# Shaping a minibinder against a Citrobacter usher protein

The target is a putative fimbrial usher protein from Citrobacter, possibly a single domain of it.

Target sequence: MFETFSGRNYLVNAVIPGNIAPPVGAIVRDAKGRNQGLVGLHGALYASGVEDNSRLEVRWGSHTNEHCFIQMPDNHHQPVKKIGYTQITAQCVGS

Starting binder: MDEEEEEFVEIALLFLGDAEDEEKKKKDEKFLRELYREMKAKNGGEVSMQEFIMEALKRFIAMQ

Structure prediction before any mutation:
Amino acid sequence: MFETFSGRNYLVNAVIPGNIAPPVGAIVRDAKGRNQGLVGLHGALYASGVEDNSRLEVRWGSHTNEHCFIQMPDNHHQPVKKIGYTQITAQCVGS
Amino acid sequence: MDEEEEEFVEIALLFLGDAEDEEKKKKDEKFLRELYREMKAKNGGEVSMQEFIMEALKRFIAMQ
């Protein structure tokens, strides 16, 4: 089956365990390192062009503890919106 | 009312966090609408969300 690339737009309320919340301006990237978005205030995160089931990296430095990962959901039952975004709450896990 | 403008302002308000009172919320909304319109005019009628929220955040922090 051939699927066209489209990606979805998300506003993520990132719940960070402990006191490792990413700083404002942290960069959101996909597994291929493409810049997908940005971290705002109070745990808010915007990411565009996000593929279903993808894992996003949120990074604010070069050290191994200066990142966390968000597992994005599978929303294949919903059409990709040309205008609009999906709001979710998700954990950002440092490991 | 422009649906794109409404979406951009709504997302940016969430990025800046909820205002502590209604007066500040109205000021933040006005700032964001003016910024959206400025960027749209400057870019020939096109504004990317990622560029908009980045600029909104930079200016918002500088105003605090």

The site is a largely hydrophobic strand surface including target L11, L38, L41 and Y46, bordered by a loop carrying I83, G84 and Y85. The 64-residue binder meets it with helices 1 and 3. All structures and binding changes here are computed, not measured. Swaps always refer to the binder, and each variant is compared with the incumbent, the best design so far.

## Variant 1

E10→A + I53→V is predicted to diminish binding. Originally, E10 hydrogen-bonds to target Y85, while I53 lies against target L38 and Y46. Alanine cannot make that bond and valine has less reach, but the variant's placement is too uncertain to reveal new contacts. The starting design remains the incumbent.

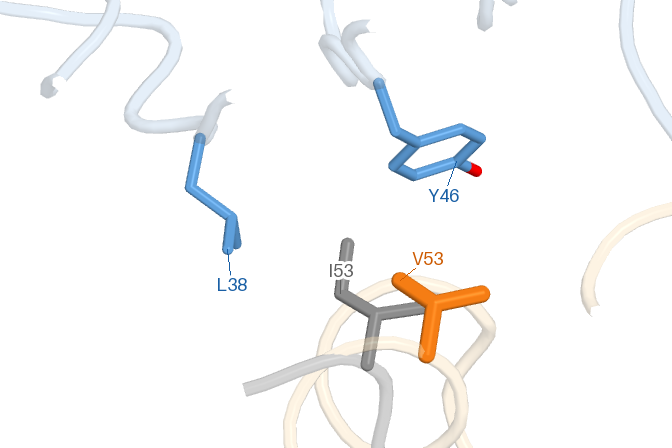
I53→V beside target L38 and Y46, with the old side chain gray, the new one orange and target residues blue. In every panel, a dashed line is a polar contact in that particular model; the description keeps to bonds found in a majority of the models.

## Variant 2

M54→R + I61→L is predicted to boost binding and becomes the incumbent. Arginine keeps methionine's contact with target L38, plausibly through its hydrocarbon stem. L61 grazes target V24, as isoleucine did, and now L41 too. These small differences do not clearly explain the gain.

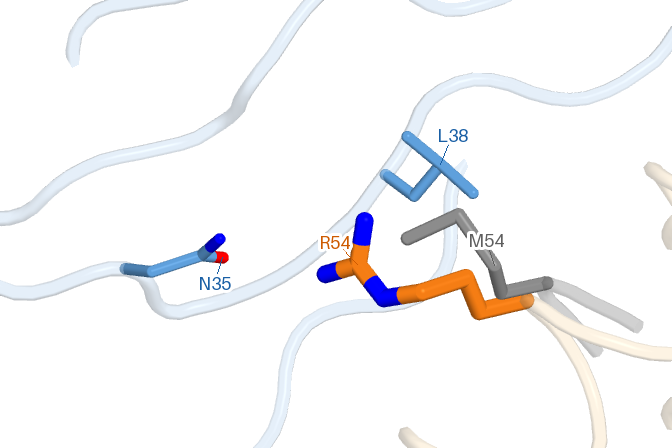
M54→R near target N35 and L38.

## Variant 3

E10→Y + L14→E is computed to be unfavorable and is dropped. Tyrosine still rests on target Y85 but lacks glutamate's hydrogen bond. Position 14 loses Y85 and now holds a carboxylate beside the nonpolar target L11. Either change could be costly.

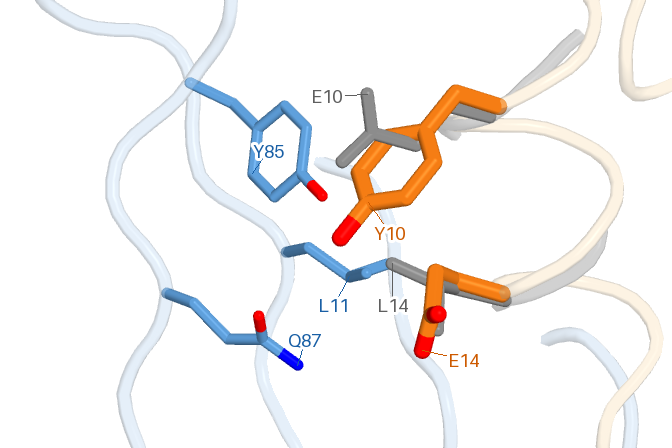
L14→E + E10→Y with target L11, Y85 and Q87.

## Variant 4

E7→R + F60→N is expected to be a weaker binder, so the incumbent stays. R7 adds target Y85 to its I83 contact, but the small, polar N60 gives up phenylalanine's hold on target L41. Binder E10 also loses its bond to Y85, and the backbone bond to L41 shifts from binder F15 to L14. New contacts elsewhere apparently fail to compensate.

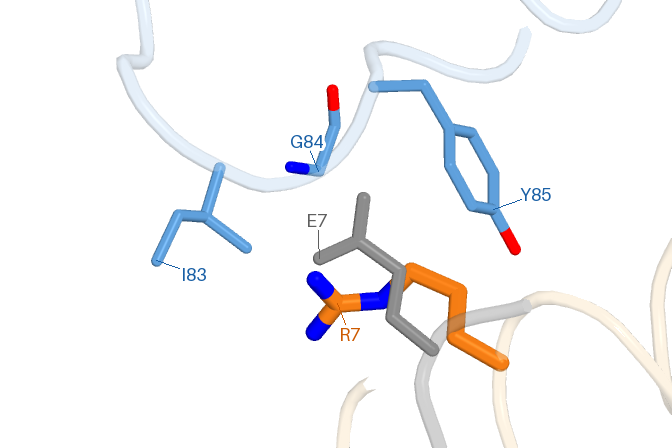
E7→R beside target I83, G84 and Y85.

## Variant 5

L14→K + Q50→L is computed to be favorable, and both swaps carry forward. Lysine preserves the contact with target L11 while replacing packing on Y85 with a hydrogen bond. On helix 3, L50 trades glutamine's bonds to target Q36 and S48 for packing against Q36 and G37, retaining Y46. Nonpolar coverage may suit this patch better than hydrogen bonds that compete with water.

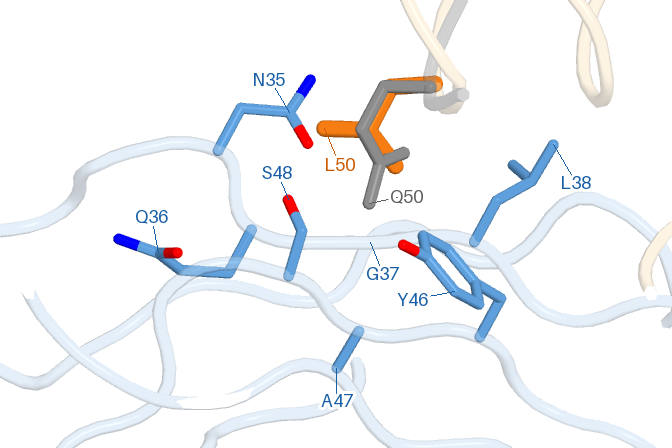
Q50→L among target Q36, G37, Y46 and S48.

## Variant 6

I11→K + R54→S is predicted to diminish binding sharply and is discarded. In the incumbent, I11 sits against target Y46 and Y85, and R54 covers target L38. A charge between the rings and a much shorter side chain at 54 are both plausible liabilities, though the model cannot place this variant reliably.

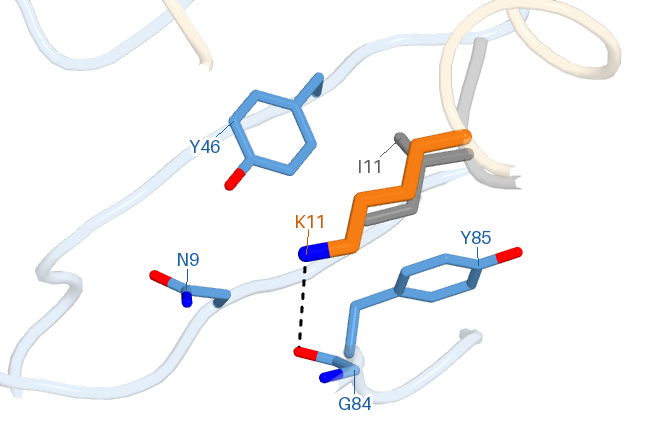
I11→K near target Y46 and Y85.

## Variant 7

M49→L + R54→L is expected to be a much weaker binder and is set aside. The leucines keep the old partners, target Y46 and L38 respectively. The losses appear on helix 1, where E10 leaves target Y85 and I11 leaves Y46. Branched side chains on one helix may alter how the other sits.

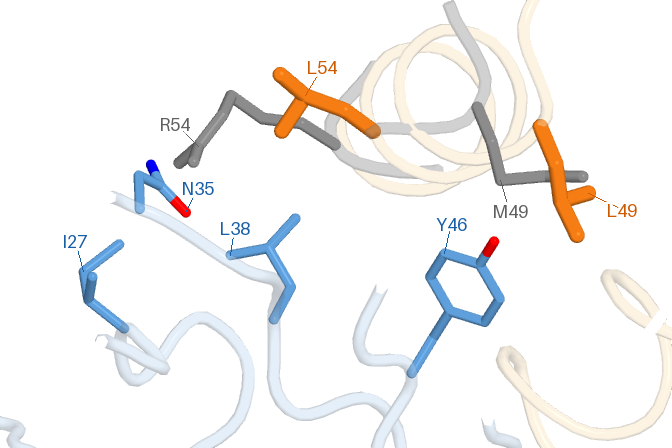
R54→L + M49→L near target L38 and Y46.

## Variant 8

A12→G + E46→K + I53→L is predicted to boost binding, giving a new incumbent. Binder positions 12 and 46 have no lasting target contact before or after. L53 keeps target Y46 but releases L38. Meanwhile, binder K14 gains packing on target Y85 and Q87, and binder L57 on target L41. A subtle reseating may be responsible, though no single swap can be credited.

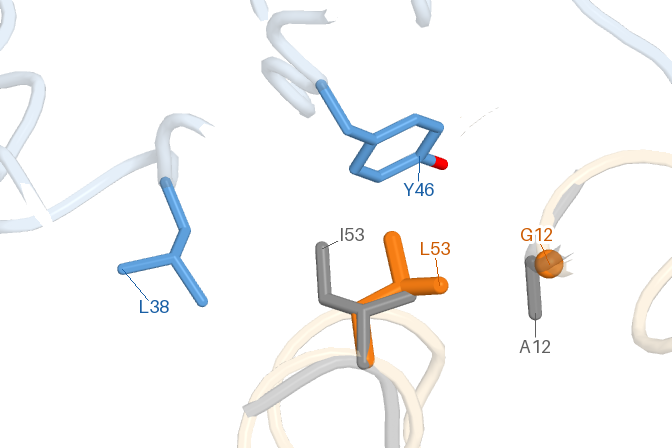
I53→L + A12→G with target L38 and Y46.

## Variant 9

E7→I + K14→Q + L50→A is computed to be strongly unfavorable and is not kept. I7 exchanges a bond to the target G84 backbone for packing on I83 and Y85. Q14 still meets target L11 and hydrogen-bonds to Y85 and Q87. A50 abandons target Q36 and G37, only brushing L38, so lost coverage may outweigh the added bonds.

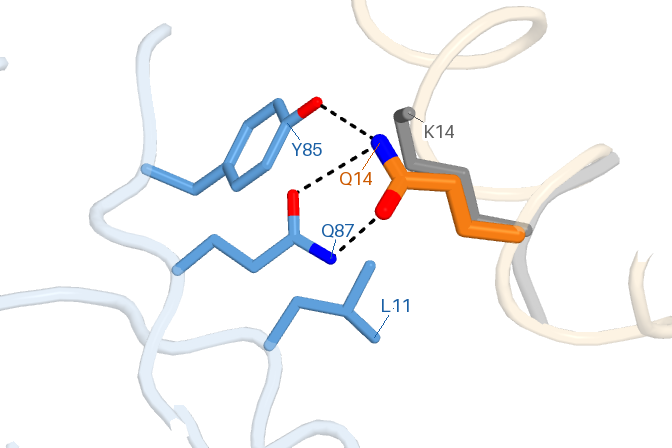
K14→Q with target L11, Y85 and Q87.

## Variant 10

K25→R + K26→R leaves predicted binding essentially unchanged, and the incumbent stands. Both positions lie on helix 2, retain their positive charge and make no steady contact with the target in either form.

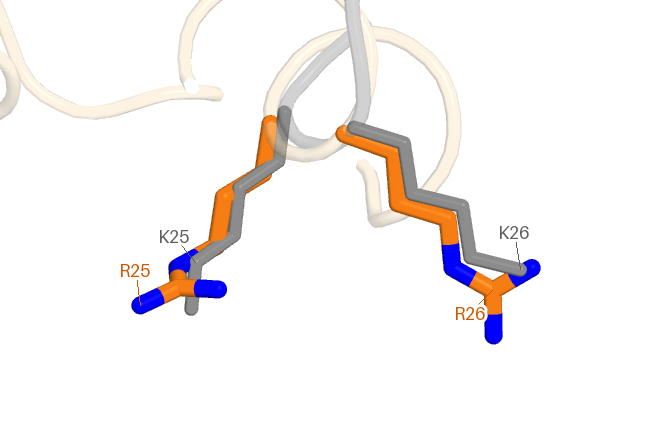
K25→R + K26→R, with no target residue close enough to draw.

## Variant 11

With E7→D + L16→E, predicted binding diminishes greatly, and both swaps are dropped. Aspartate, one carbon shorter, loses the bond to the target G84 backbone. L16 had skimmed target L41 and H42, whereas E16 skims only L41, bringing charge near a nonpolar residue. Binder K14 also loses its packing on target Q87.

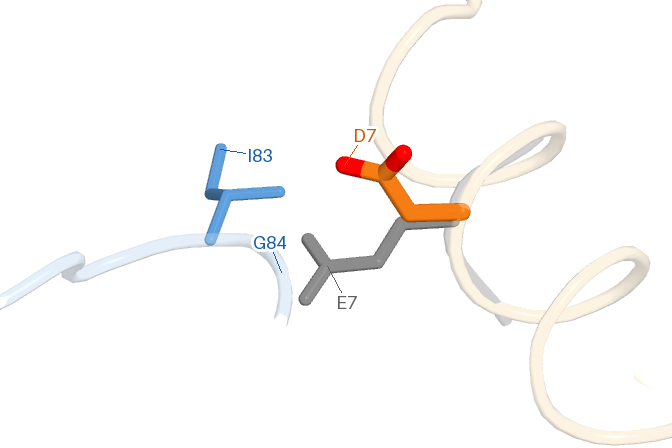
E7→D beside target I83 and G84.

## Variant 12

D28→M + E34→D is computed to be roughly neutral and is not adopted. These helix 2 positions stay clear of the target. Binder K14 and L57 lose packing on target Y85 and L41 respectively, suggesting that those contacts are dispensable.

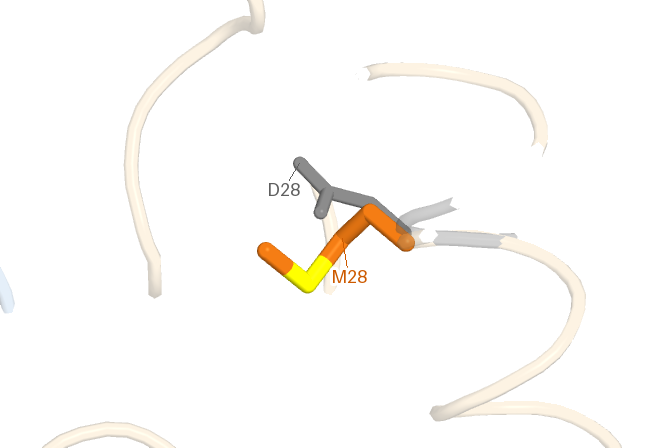
D28→M, with no target residue near enough to show.

## Variant 13

E7→L + L61→V is expected to bind about as well as the incumbent, which stays. Leucine replaces the bond to target G84 with packing across I83, G84 and Y85. V61 loses the faint contacts with target V24 and L41, while binder L57 gains G40. Packing may therefore be able to stand in for the bond at position 7.

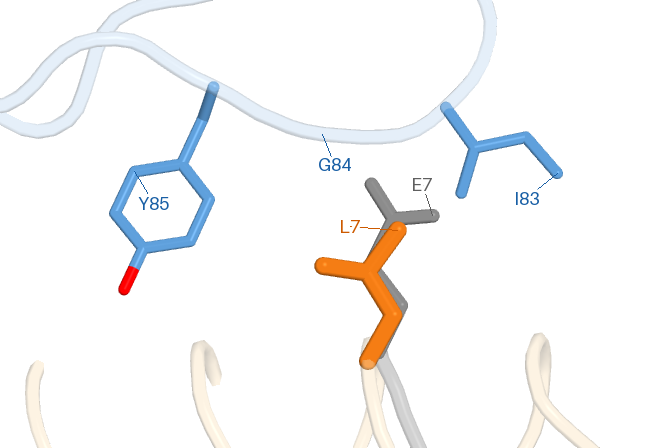
L7, from E7→L, against target I83, G84 and Y85.

## Variant 14

E10→M + F15→W + L57→Y is predicted to diminish binding severely and is rejected. M10 forfeits the hydrogen bond to target Y85. W15 retains phenylalanine's contacts and adds a bond to the target L38 backbone, while Y57 keeps target V24 but exchanges L41 for G25. Binder K14 and R54 also lose packing, so the larger rings may be displacing their neighbors.

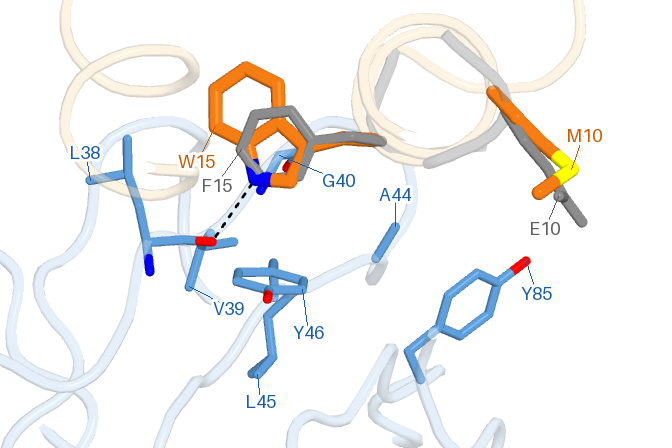
F15→W + E10→M with target L38, V39, G40, Y46 and Y85.

## Variant 15

E7→K + F60→L is expected to be a weaker binder and goes no further. K7 lies on target I83 without the bond to G84, and L60 no longer holds target L41. This echoes variant 4, although both variants confound a positive charge at 7 with loss of the ring at 60.

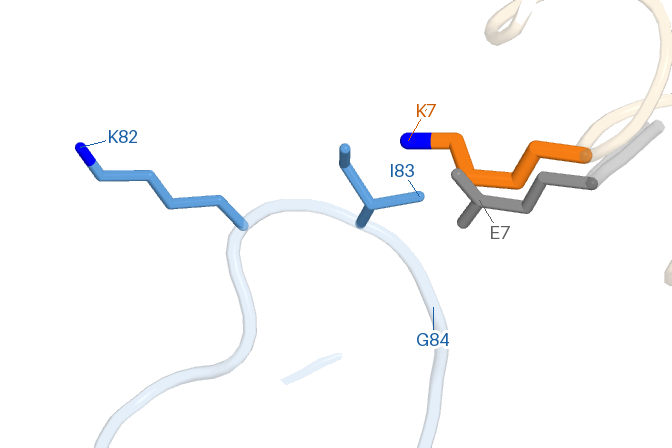
E7→K near target K82, I83 and G84.

## Variant 16

M1→N + D2→N + I11→V + E20→K is computed to be favorable and takes over as incumbent. Only position 11 touches the target, with valine retaining both Y46 and Y85. Binder E7 gains packing on target G84, while the contacts lost in variant 12 disappear again. The smaller side chain or the less negative overall charge might help, but the contacts do not settle it.

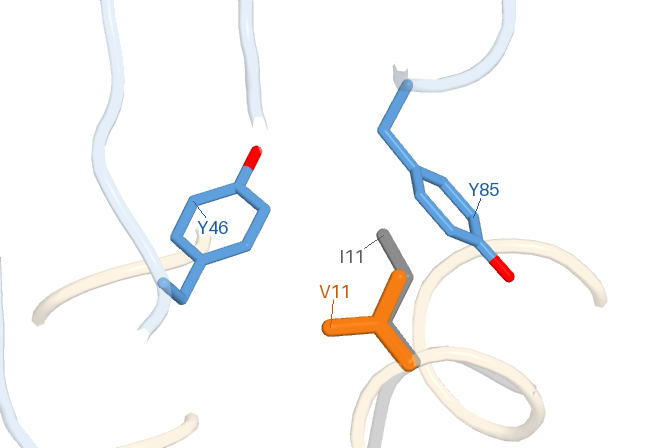
I11→V beside target Y46 and Y85.

## Variant 17

K14→A + F15→Y + L61→F is predicted to diminish binding, leaving the incumbent in place. Alanine loses lysine's bond to target Q87 and most of its contact with L11. Y15 adds bonds to the target L38 and Y46 backbone but stops packing on L38. F61 engages target V24 and L41 more fully, yet binder L57 and F60 lose those same partners, perhaps cancelling the benefit.

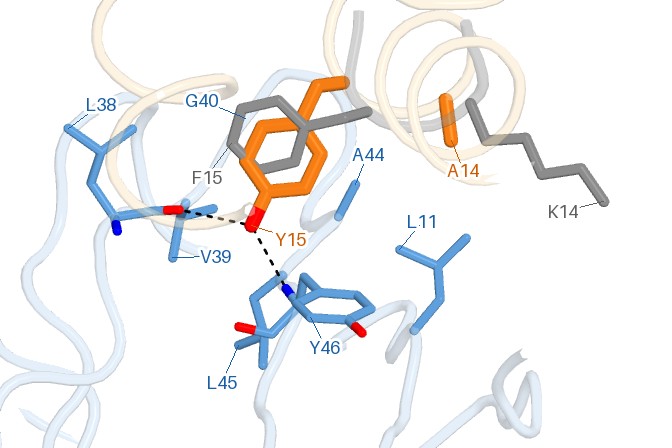
F15→Y + K14→A with target L11, L38, G40 and Y46.

## The resulting design

Variant 16 is the best overall, combining its swaps with those of variants 2, 5 and 8. It has a confidently modelled interface and is expected to be a far stronger binder than the start.

Final binder: NNEEEEEFVEVGLKFLGDAKDEEKKKKDEKFLRELYREMKAKNGGKVSMLEFLREALKRFLAMQ

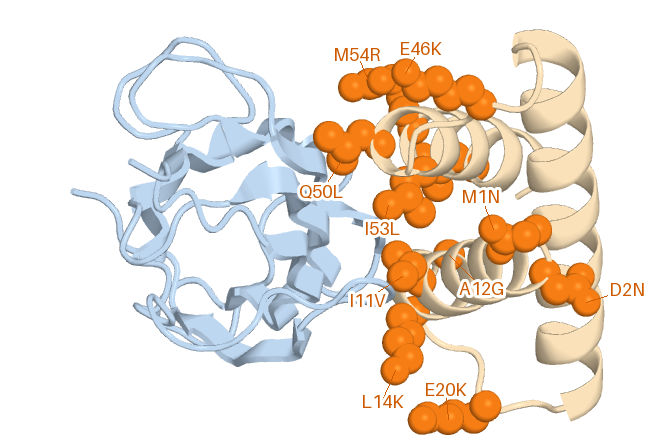
The final complex, with the target pale blue, the binder pale orange and side chains that differ from the start as orange spheres.

## What this target wants

Because swaps always come in groups, preferences at single positions are inferences. On helix 1, the predictions favor F15 across target L38, V39, G40 and Y46, with a backbone bond to L41, and a compact hydrophobe at 11 against target Y46 and Y85. Long polar side chains suit the rim: E10 bonds to target Y85, and K14 spans L11 and Q87. E7 reaches the target G84 backbone, although leucine appears tolerable there.

On helix 3, they favor M49, L50 and L53 around target Y46, the long R54 over target L38, L57 on target V24 and the F60 ring on target L41. The helix 2 positions tested seem permissive.

The predictions argue against removing glutamate at 10, putting charge at 11 or acid at 14 or 16, shortening 50, 54 or 60, and enlarging the ring at 15. Extra hydrogen bonds are not expected to rescue a design that gives up surrounding packing.